Side chain changes in a minibinder against a gluconate 2-dehydrogenase subunit 3 family protein

The starting design is a 63-residue helical minibinder that rests its first and fourth helices against a gammaproteobacterial protein of the gluconate 2-dehydrogenase subunit 3 family. All structures and binding effects described here are computed, and none has been measured.

Target sequence, possibly one domain of the protein: MGDDVISSDRGLAGVERELLRSFAGAVIPASTEYAVPGADDEAIAADIVEGAAGSAAEVAASLAALDALSKDSRGAGFVALDTAGRLAVAETFRSAHRELAAPLVALVAQCYYRDERVMASLGMEPRPPYPDGFEVEQGDWSLLDPVRRRERMYR

Starting binder: SEKEKRLLEVFREFIKEFIDNPEINIKEFAKKHGVDVEDFKKFLKKLLGQSILLFDFFEQLLQ

Predicted starting complex, target first:
């Protein structure tokens, strides 16, 4: 009962959601340098799946091609590969099937950069300054600029 | 450095537009914001270096 399958009309099957999440993690792994999640984070992956709903057929077809490439080149489905294997297959997919890969990467990136933790790591709104007072500037160099000194919300 | 602070601010503005328009032209965006295109590309590589697929995707938006 712990699985968050609130709606059966998300557009992507469970296998396709696993493929998309695994691909997202290969595109944007967690950053130890900036202490932010990767795009395979549970919340970000859910947003990506939701973002795919309007083009689910195209996304599913691209994921099927990714998985076929994985099986053909590595002998196993993409989700079954380790981190290095997923990255290698994803890189081959991007170069060999650019027209299929580019929309997936775009979707992943759009959803990733909407995440509050990711935005906060860049010193951006929409981190809510009022309810939670979050003050992390870890990992960013050169964030001591005059614009922020003038803004009263984070002084 | 001052250049890196500017590049980070330009990147933040780029992200605000990219979220709604993933076909944004990075070259024209850098030019509009008064930063050198090659400097911006180097900054992106430094910032996104662990995300090679993402960096390459953004670099392709220079077409």
């Amino acid at each position: 009962m712990g699985d968050d399958v609130i709606s059966s009309d998300r557009g992507l099957a469970g296998v396709e959601r696993e493929l998309l999440r695994s691909f997202a993690g290969a595109v944007i792994p967690a950053s130890t340098e900036y202490a932010v999640p990767g795009a395979d984070d549970e919340a970000i992956a859910a947003d990506i799946v939701e973002g795919a709903a309007g083009s689910a057929a195209e996304v599913a077809a691209s994921l099927a091609a990714l998985d076929a490439l994985s099986k053909d080149s590595r002998g196993a489905g993409f989700v079954a590969l380790d981190t290095a294997g997923r990255l290698a297959v994803a890189e081959t997919f991007r170069s060999a099937h650019r027209e299929l890969a580019a929309p997936l990467v775009a979707l992943v990136a759009q959803c990733y950069y909407r995440d509050e933790r990711v935005m906060a790591s860049l010193g951006m709104e929409p981190r809510p300054p009022y309810p939670d007072g979050f003050e992390v500037e870890q990992g960013d160099w050169s964030l001591l600029d005059p614009v922020r000194r003038r803004e009263r919300m984070y002084r | 450095s001052e250049k890196e602070k500017r590049l980070l601010e330009v990147f933040r503005e780029f992200i605000k537009e990219f979220i709604d328009n993933p076909e944004i032209n990075i070259k024209e965006f850098a030019k509009k914001h008064g930063v050198d295109v090659e400097d911006f590309k180097k900054f992106l590589k430094k910032l996104l270096g662990q995300s090679i697929l993402l960096f390459d995707f953004f670099e392709q938006l220079l077409q």

From binder helix 1, F11, I15, F18 and I19 cover a target surface that includes A109, Q110, Y113, L122 and M124, while R12 hydrogen bonds to the backbone of target L122. From helix 4, L53, L54, F57 and F58 lie across target V27, I28, A90, V105, A106 and Y113, and D56 pairs with target R94. Substitutions are always in the binder, and each mutant is built on and compared with the best design so far, the current lead.

Put simply, K16→R + Q60→D is predicted to make the binder stick more tightly. R16 lies against target M124 much as the lysine does. Q60 only grazes target R94 and R98, whereas D60 forms a salt bridge with R94. That charge pairing is the likelier source of the gain, though the substitutions are not tested apart. Binder F11 loses contact with target Y113, but the mutant becomes the current lead.

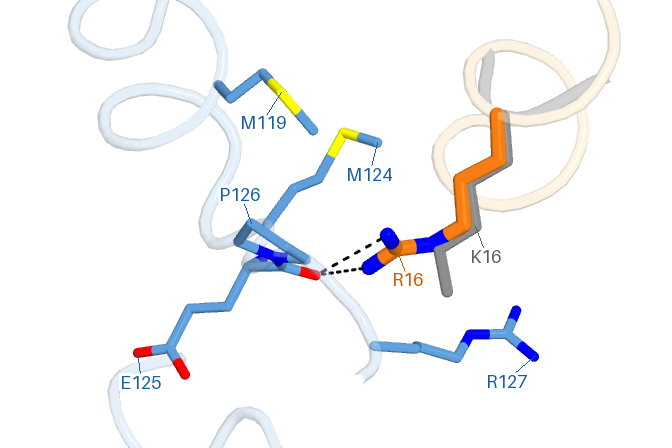
K16→R near target M124 and R127, with the old side chain in gray, the new one in orange and target residues in blue. Dashes in these pictures mark polar contacts in a single prediction; some don't hold up in repeat predictions, and the text doesn't count them.

After E13→M + F18→L, modelled binding is much weaker. Position 13 has no steady target contact either way. The F18 ring covers target A109 and Q110, while the smaller leucine meets A106 instead. The pose shifts, and binder R12 loses its hydrogen bond to target L122. The ring may be needed to hold helix 1 in place. Neither substitution is kept.

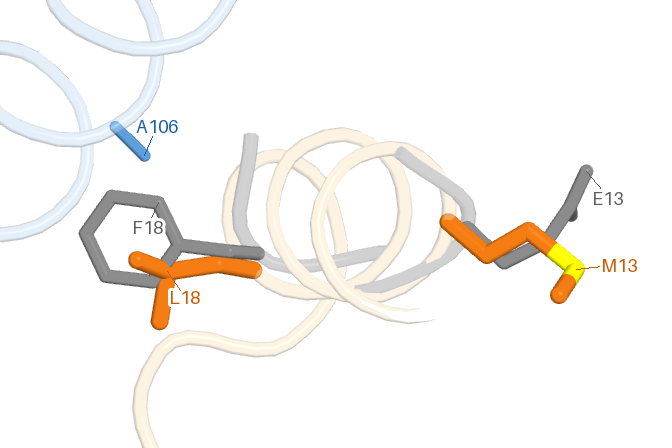
F18→L and E13→M with target A106, the previous binder overlaid on the new pose.

E9→D + F57→T comes out as affinity-reducing in the prediction. Position 9 stays clear of the target. F57 spans target V105 and A106, whereas threonine touches A102 and V105 in a different pose. A short, partly polar side chain probably covers this nonpolar patch less well. The current lead stays.

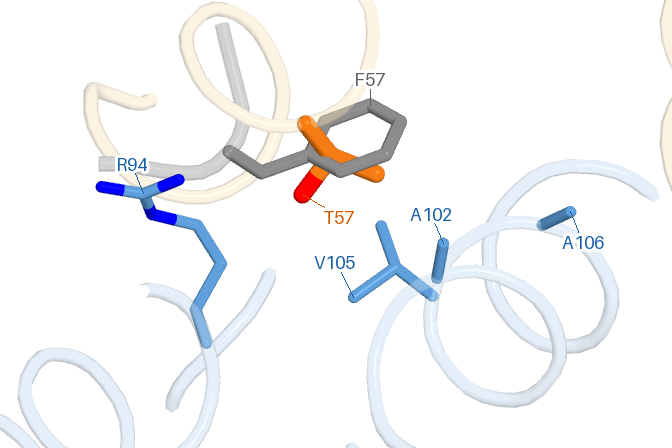
F57→T beside target A102, V105 and A106.

For K32→E + L61→M, the predicted call is enhanced binding. Neither position makes steady contact with the target before or after, so the contacts do not explain the gain. Both substitutions are carried forward.

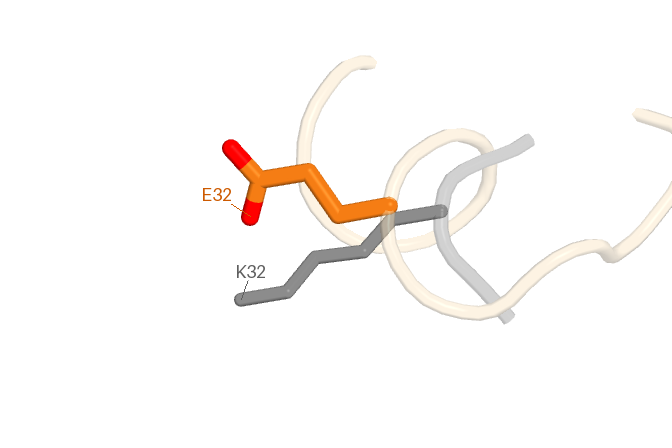
K32→E, with no target residue close enough to draw.

Incorporating I19→W + D60→W is expected to cut affinity sharply. Tryptophan at 19 keeps the backbone hydrogen bond to target Q110 and reaches M119 and R127, but gives up isoleucine's packing on Y113 and its backbone bond to R114. At 60, salt bridges to target R94 and R98, both present in the current lead, give way to packing on R98 and A102. The added bulk seems a poor trade, and both substitutions are dropped.

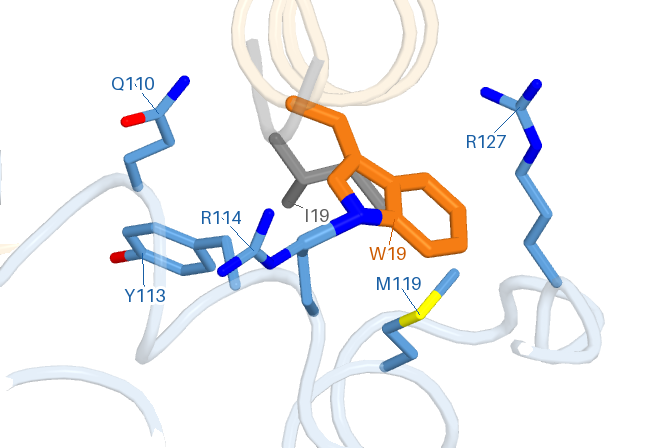
I19→W among target Q110, Y113, R114, M119 and R127.

With K46→D + L53→I, recognition of the target is predicted to improve. Position 46 has no steady contact. I53 keeps leucine's contacts with target V27, L87, A90 and E91 but leaves R94, and binder F57 picks up target A102. The branched isoleucine may settle helix 4 better, although an indirect effect of the charge reversal at 46 is possible. This is the new current lead.

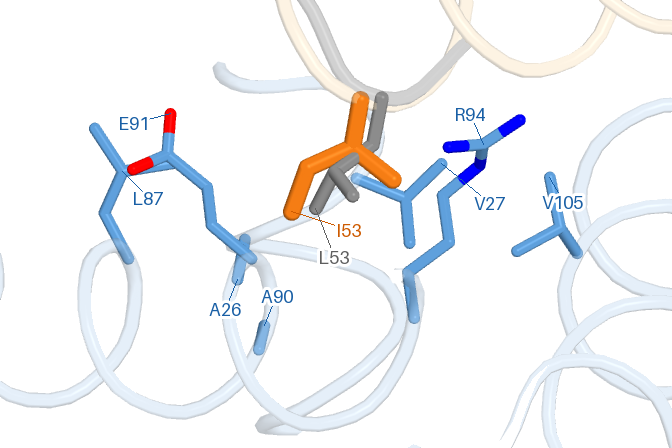
L53→I among target V27, L87, A90, E91 and R94.

I19→Y + P22→Y makes the binder stick far less tightly in the model. I19 and P22 both sit at target Q110, with I19 also on Y113 and R114. The tyrosines land elsewhere, Y19 on target A106 and L107 and Y22 on A102. In this shifted pose, binder R12 loses its hold on the target's L122 to M124 stretch. The rings probably cannot fit where the compact residues sit, and neither is kept.

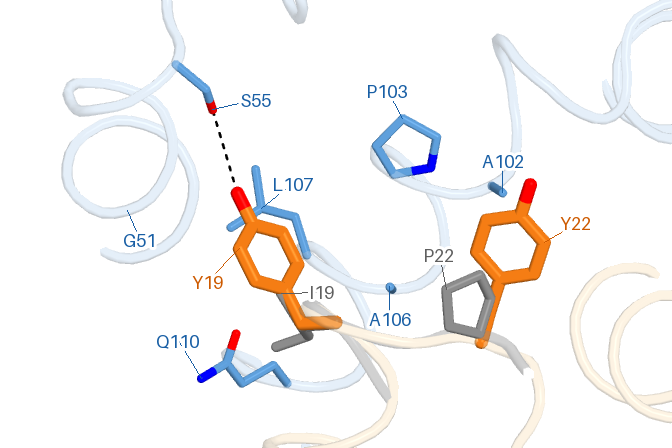
I19→Y and P22→Y near target A102, A106, L107 and Q110, with the previous binder superimposed on the new pose.

Predicted binding after Q50→K + L54→F + F58→E + D60→R is greatly reduced. Position 50 goes from brushing target P29 to brushing L87. L54 and F58 lose their packing around target Y113, and arginine at 60 brings positive charge where aspartate pairs with target R94 and R98. The pose moves, pulling binder I53 off most of its site, and a new salt bridge from binder E59 to target R98 does not make up for it. Blame cannot be assigned to one substitution, and the current lead stands.

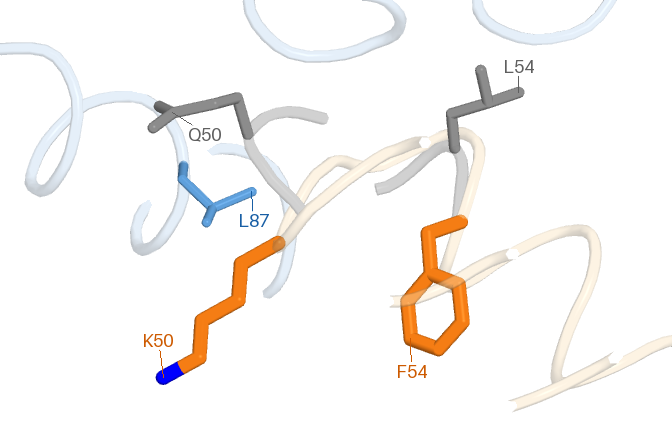
L54→F and Q50→K with target L87, the previous binder laid over the new pose.

The computed verdict on Q50→M + D60→Q is strongly affinity-reducing. M50 loses a faint contact with target P29. Neutral glutamine at 60 forms neither salt bridge and only skims target R98, and the pose shifts. Together with the earlier gain when D60 comes in, this suggests that the negative charge matters. The mutant is set aside.

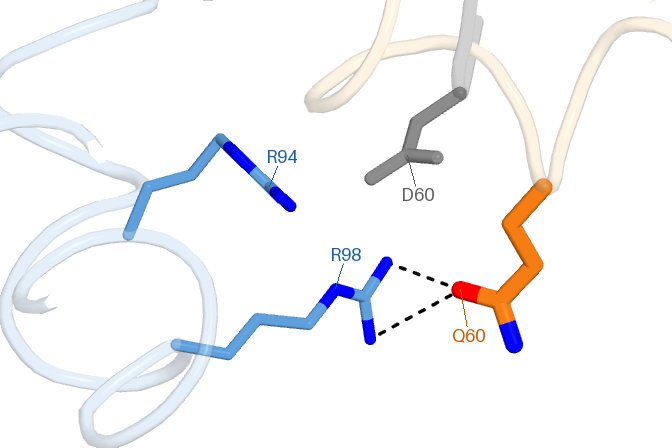
D60→Q beside target R94 and R98.

For I15→V + L54→M, the prediction is much poorer binding. Valine still touches target Y113 and M124, with one carbon fewer to offer. Methionine keeps target I28 but trades Y113 for V27 and A109, and the pose shifts. Both changes look conservative, yet either could loosen the fit around Y113. Neither is carried forward.

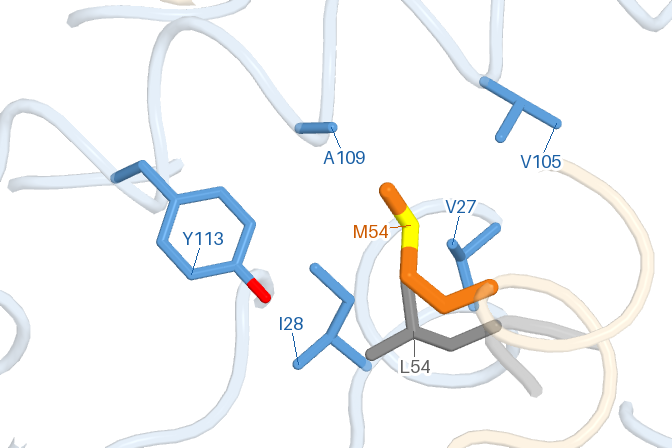
L54→M among target V27, I28, A109 and Y113.

Introducing R16→D + F57→Y is predicted to lower affinity a great deal. D16 leaves target M124 for a salt bridge and a backbone hydrogen bond with R127. Y57 touches the same target residues as phenylalanine, A102, V105 and A106, but binder F58 comes off target Y113. A hydroxyl may sit badly on this nonpolar patch, or the lost M124 packing may outweigh the new salt bridge. The current lead is unchanged.

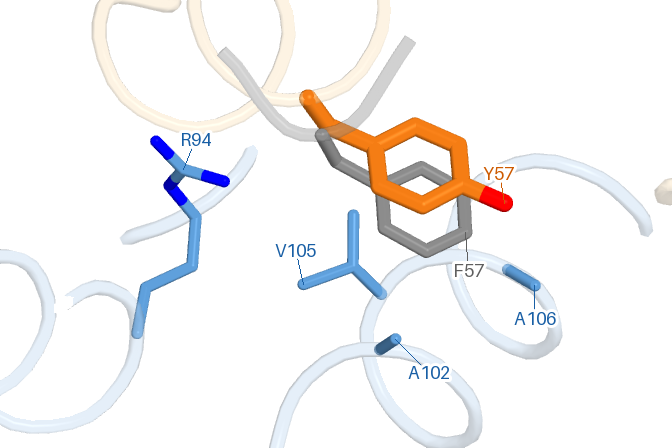
F57→Y near target R94, A102, V105 and A106.

Should I15→D + I53→H be made, recognition is expected to deteriorate severely. The mutant cannot be placed reliably on the target, so there are no new contacts to read. I15 normally lies on target Y113 and M124, and I53 on V27, L87, A90 and E91. Burying charged or polar groups at these largely nonpolar sites is probably costly. Both isoleucines stay.

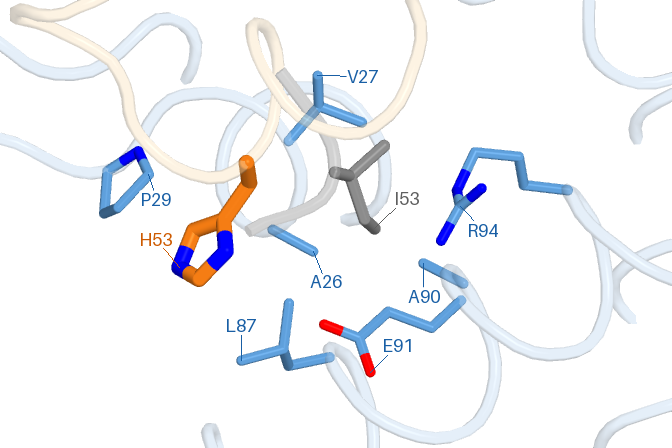
I53→H with target V27, L87, A90 and E91.

Put simply, F11→M + I19→S gives a much looser predicted grip. M11 keeps target Y113 but loses L122. Serine gives up isoleucine's contacts with target Q110, Y113 and R114 and just grazes A106. The pose shifts, and binder R12 again loses its hydrogen bond. Smaller and larger replacements at 19 have now both accompanied losses, which suggests a site shaped for isoleucine. The mutant is discarded.

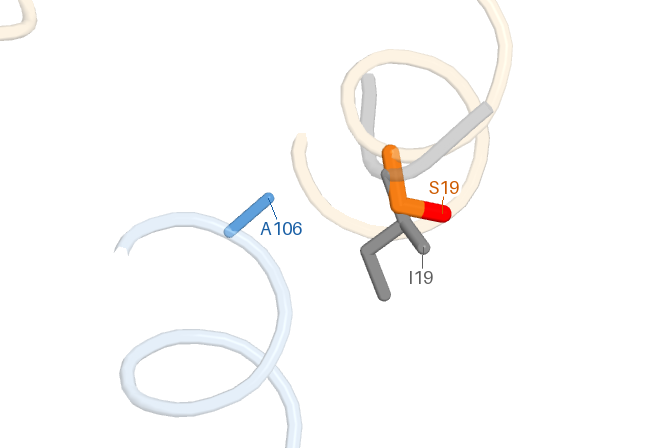
I19→S near target A106, with the previous binder overlaid on the new pose.

After L8→M + I26→L + S51→A + I52→K, modelled binding is improved. M8 reaches target L122, which leucine does not steadily touch, and A51 packs against target I28, where serine only skims the surface. Position 26 stays out of contact, and position 52 remains barely in reach of target E91. Binder R12 lets go of target G123, and F57 of A102. The new nonpolar contacts plausibly outweigh those losses, though no substitution is isolated. All four enter the current lead.

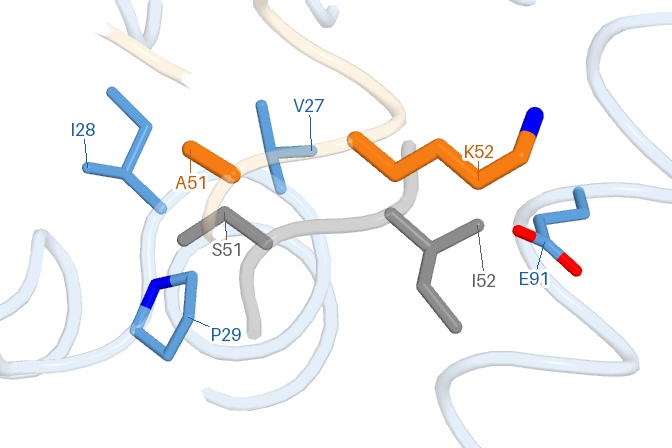
S51→A and I52→K near target V27, I28, P29 and E91.

S1→L + L54→M is predicted to be affinity-reducing. Position 1 makes no steady contact as either residue. M54 again swaps target Y113 for V27 and A109, and the pose again shifts. The repeat with a different partner substitution suggests that methionine is a poorer fit than leucine here. Neither change is kept.

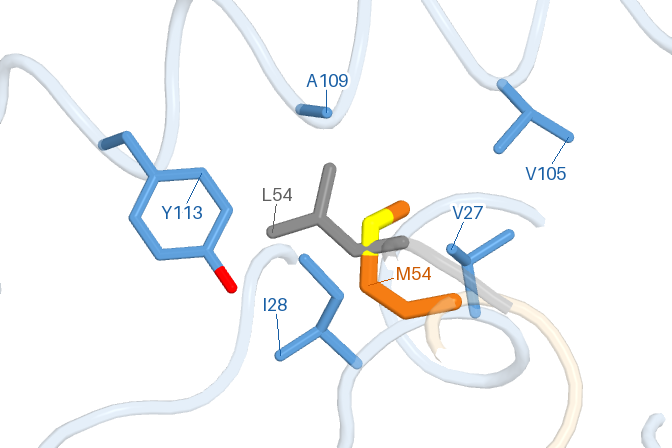
L54→M beside target V27, I28, A109 and Y113.

The computed call for L54→V + F58→E is a large drop in binding. Valine loses the packing on target I28 and Y113, making a backbone hydrogen bond to R94 instead, and glutamate loses phenylalanine's contact with Y113. As the pose shifts, binder F11 also leaves Y113, and F57 leaves target V105 and A106. Stripping nonpolar bulk from this face probably unseats helix 4. The current lead holds.

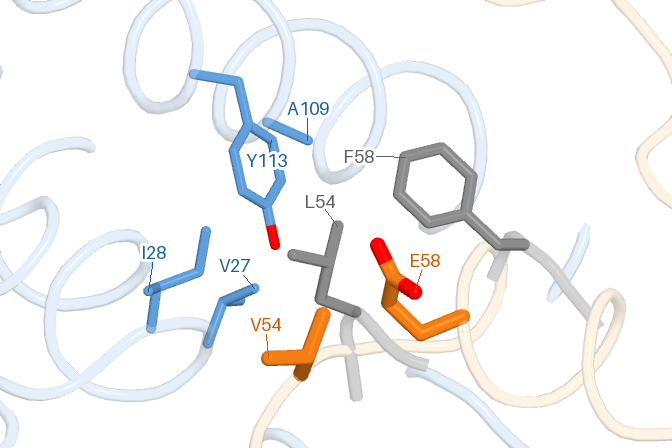
L54→V and F58→E near target V27, I28, A109 and Y113.

Incorporating S1→W + A51→I is expected to reduce affinity greatly. W1 has no steady contact, and I51 touches target I28 just as alanine does, while binder F11 loses target Y113. Crowding at 51 is possible, but the contacts do not account for a drop this large. Both substitutions are dropped.

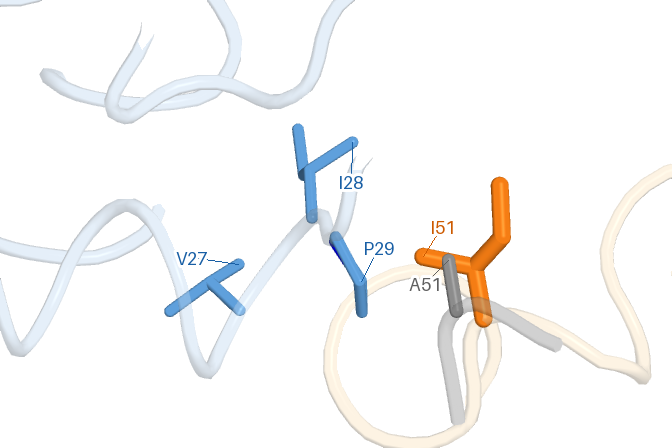
A51→I beside target V27, I28 and P29.

The best design overall is the lead carrying L8→M + K16→R + I26→L + K32→E + K46→D + S51→A + I52→K + L53→I + Q60→D + L61→M. It is predicted to bind far better than the start, with a confidently modelled interface.

Final binder: SEKEKRLMEVFREFIREFIDNPEINLKEFAKEHGVDVEDFKKFLKDLLGQAKILFDFFEDMLQ

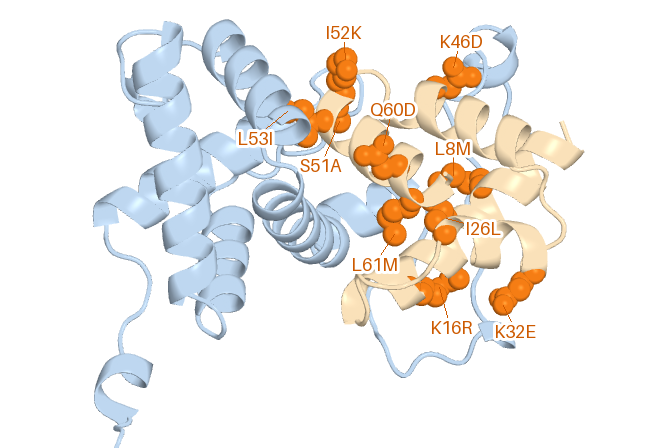
The final complex, with the target in pale blue, the binder in pale orange and side chains that differ from the start as orange spheres.

The predictions favor a close nonpolar fit around target Y113, supplied by binder F11, I15, I19, L54 and F58. On helix 1, they also favor an aromatic F18 over target A109 and Q110, a compact P22 beside Q110, and R12 bonded to the backbone of target L122, with M8 and R16 covering L122 and M124. On helix 4, they favor I53 against target V27, L87 and A90, phenylalanine at 57 over target V105 and A106, and an acidic D60 facing target R94 and R98. In the loop just before that helix, a small alanine at 51 appears to suit target I28.

Since every mutant combines substitutions, these preferences are inferences. The things to avoid, by these predictions, are polar or charged groups at binder positions 15, 53, 57 and 58, large rings or a small serine at 19, losing the negative charge at 60, and replacing L54, even with another hydrophobic residue.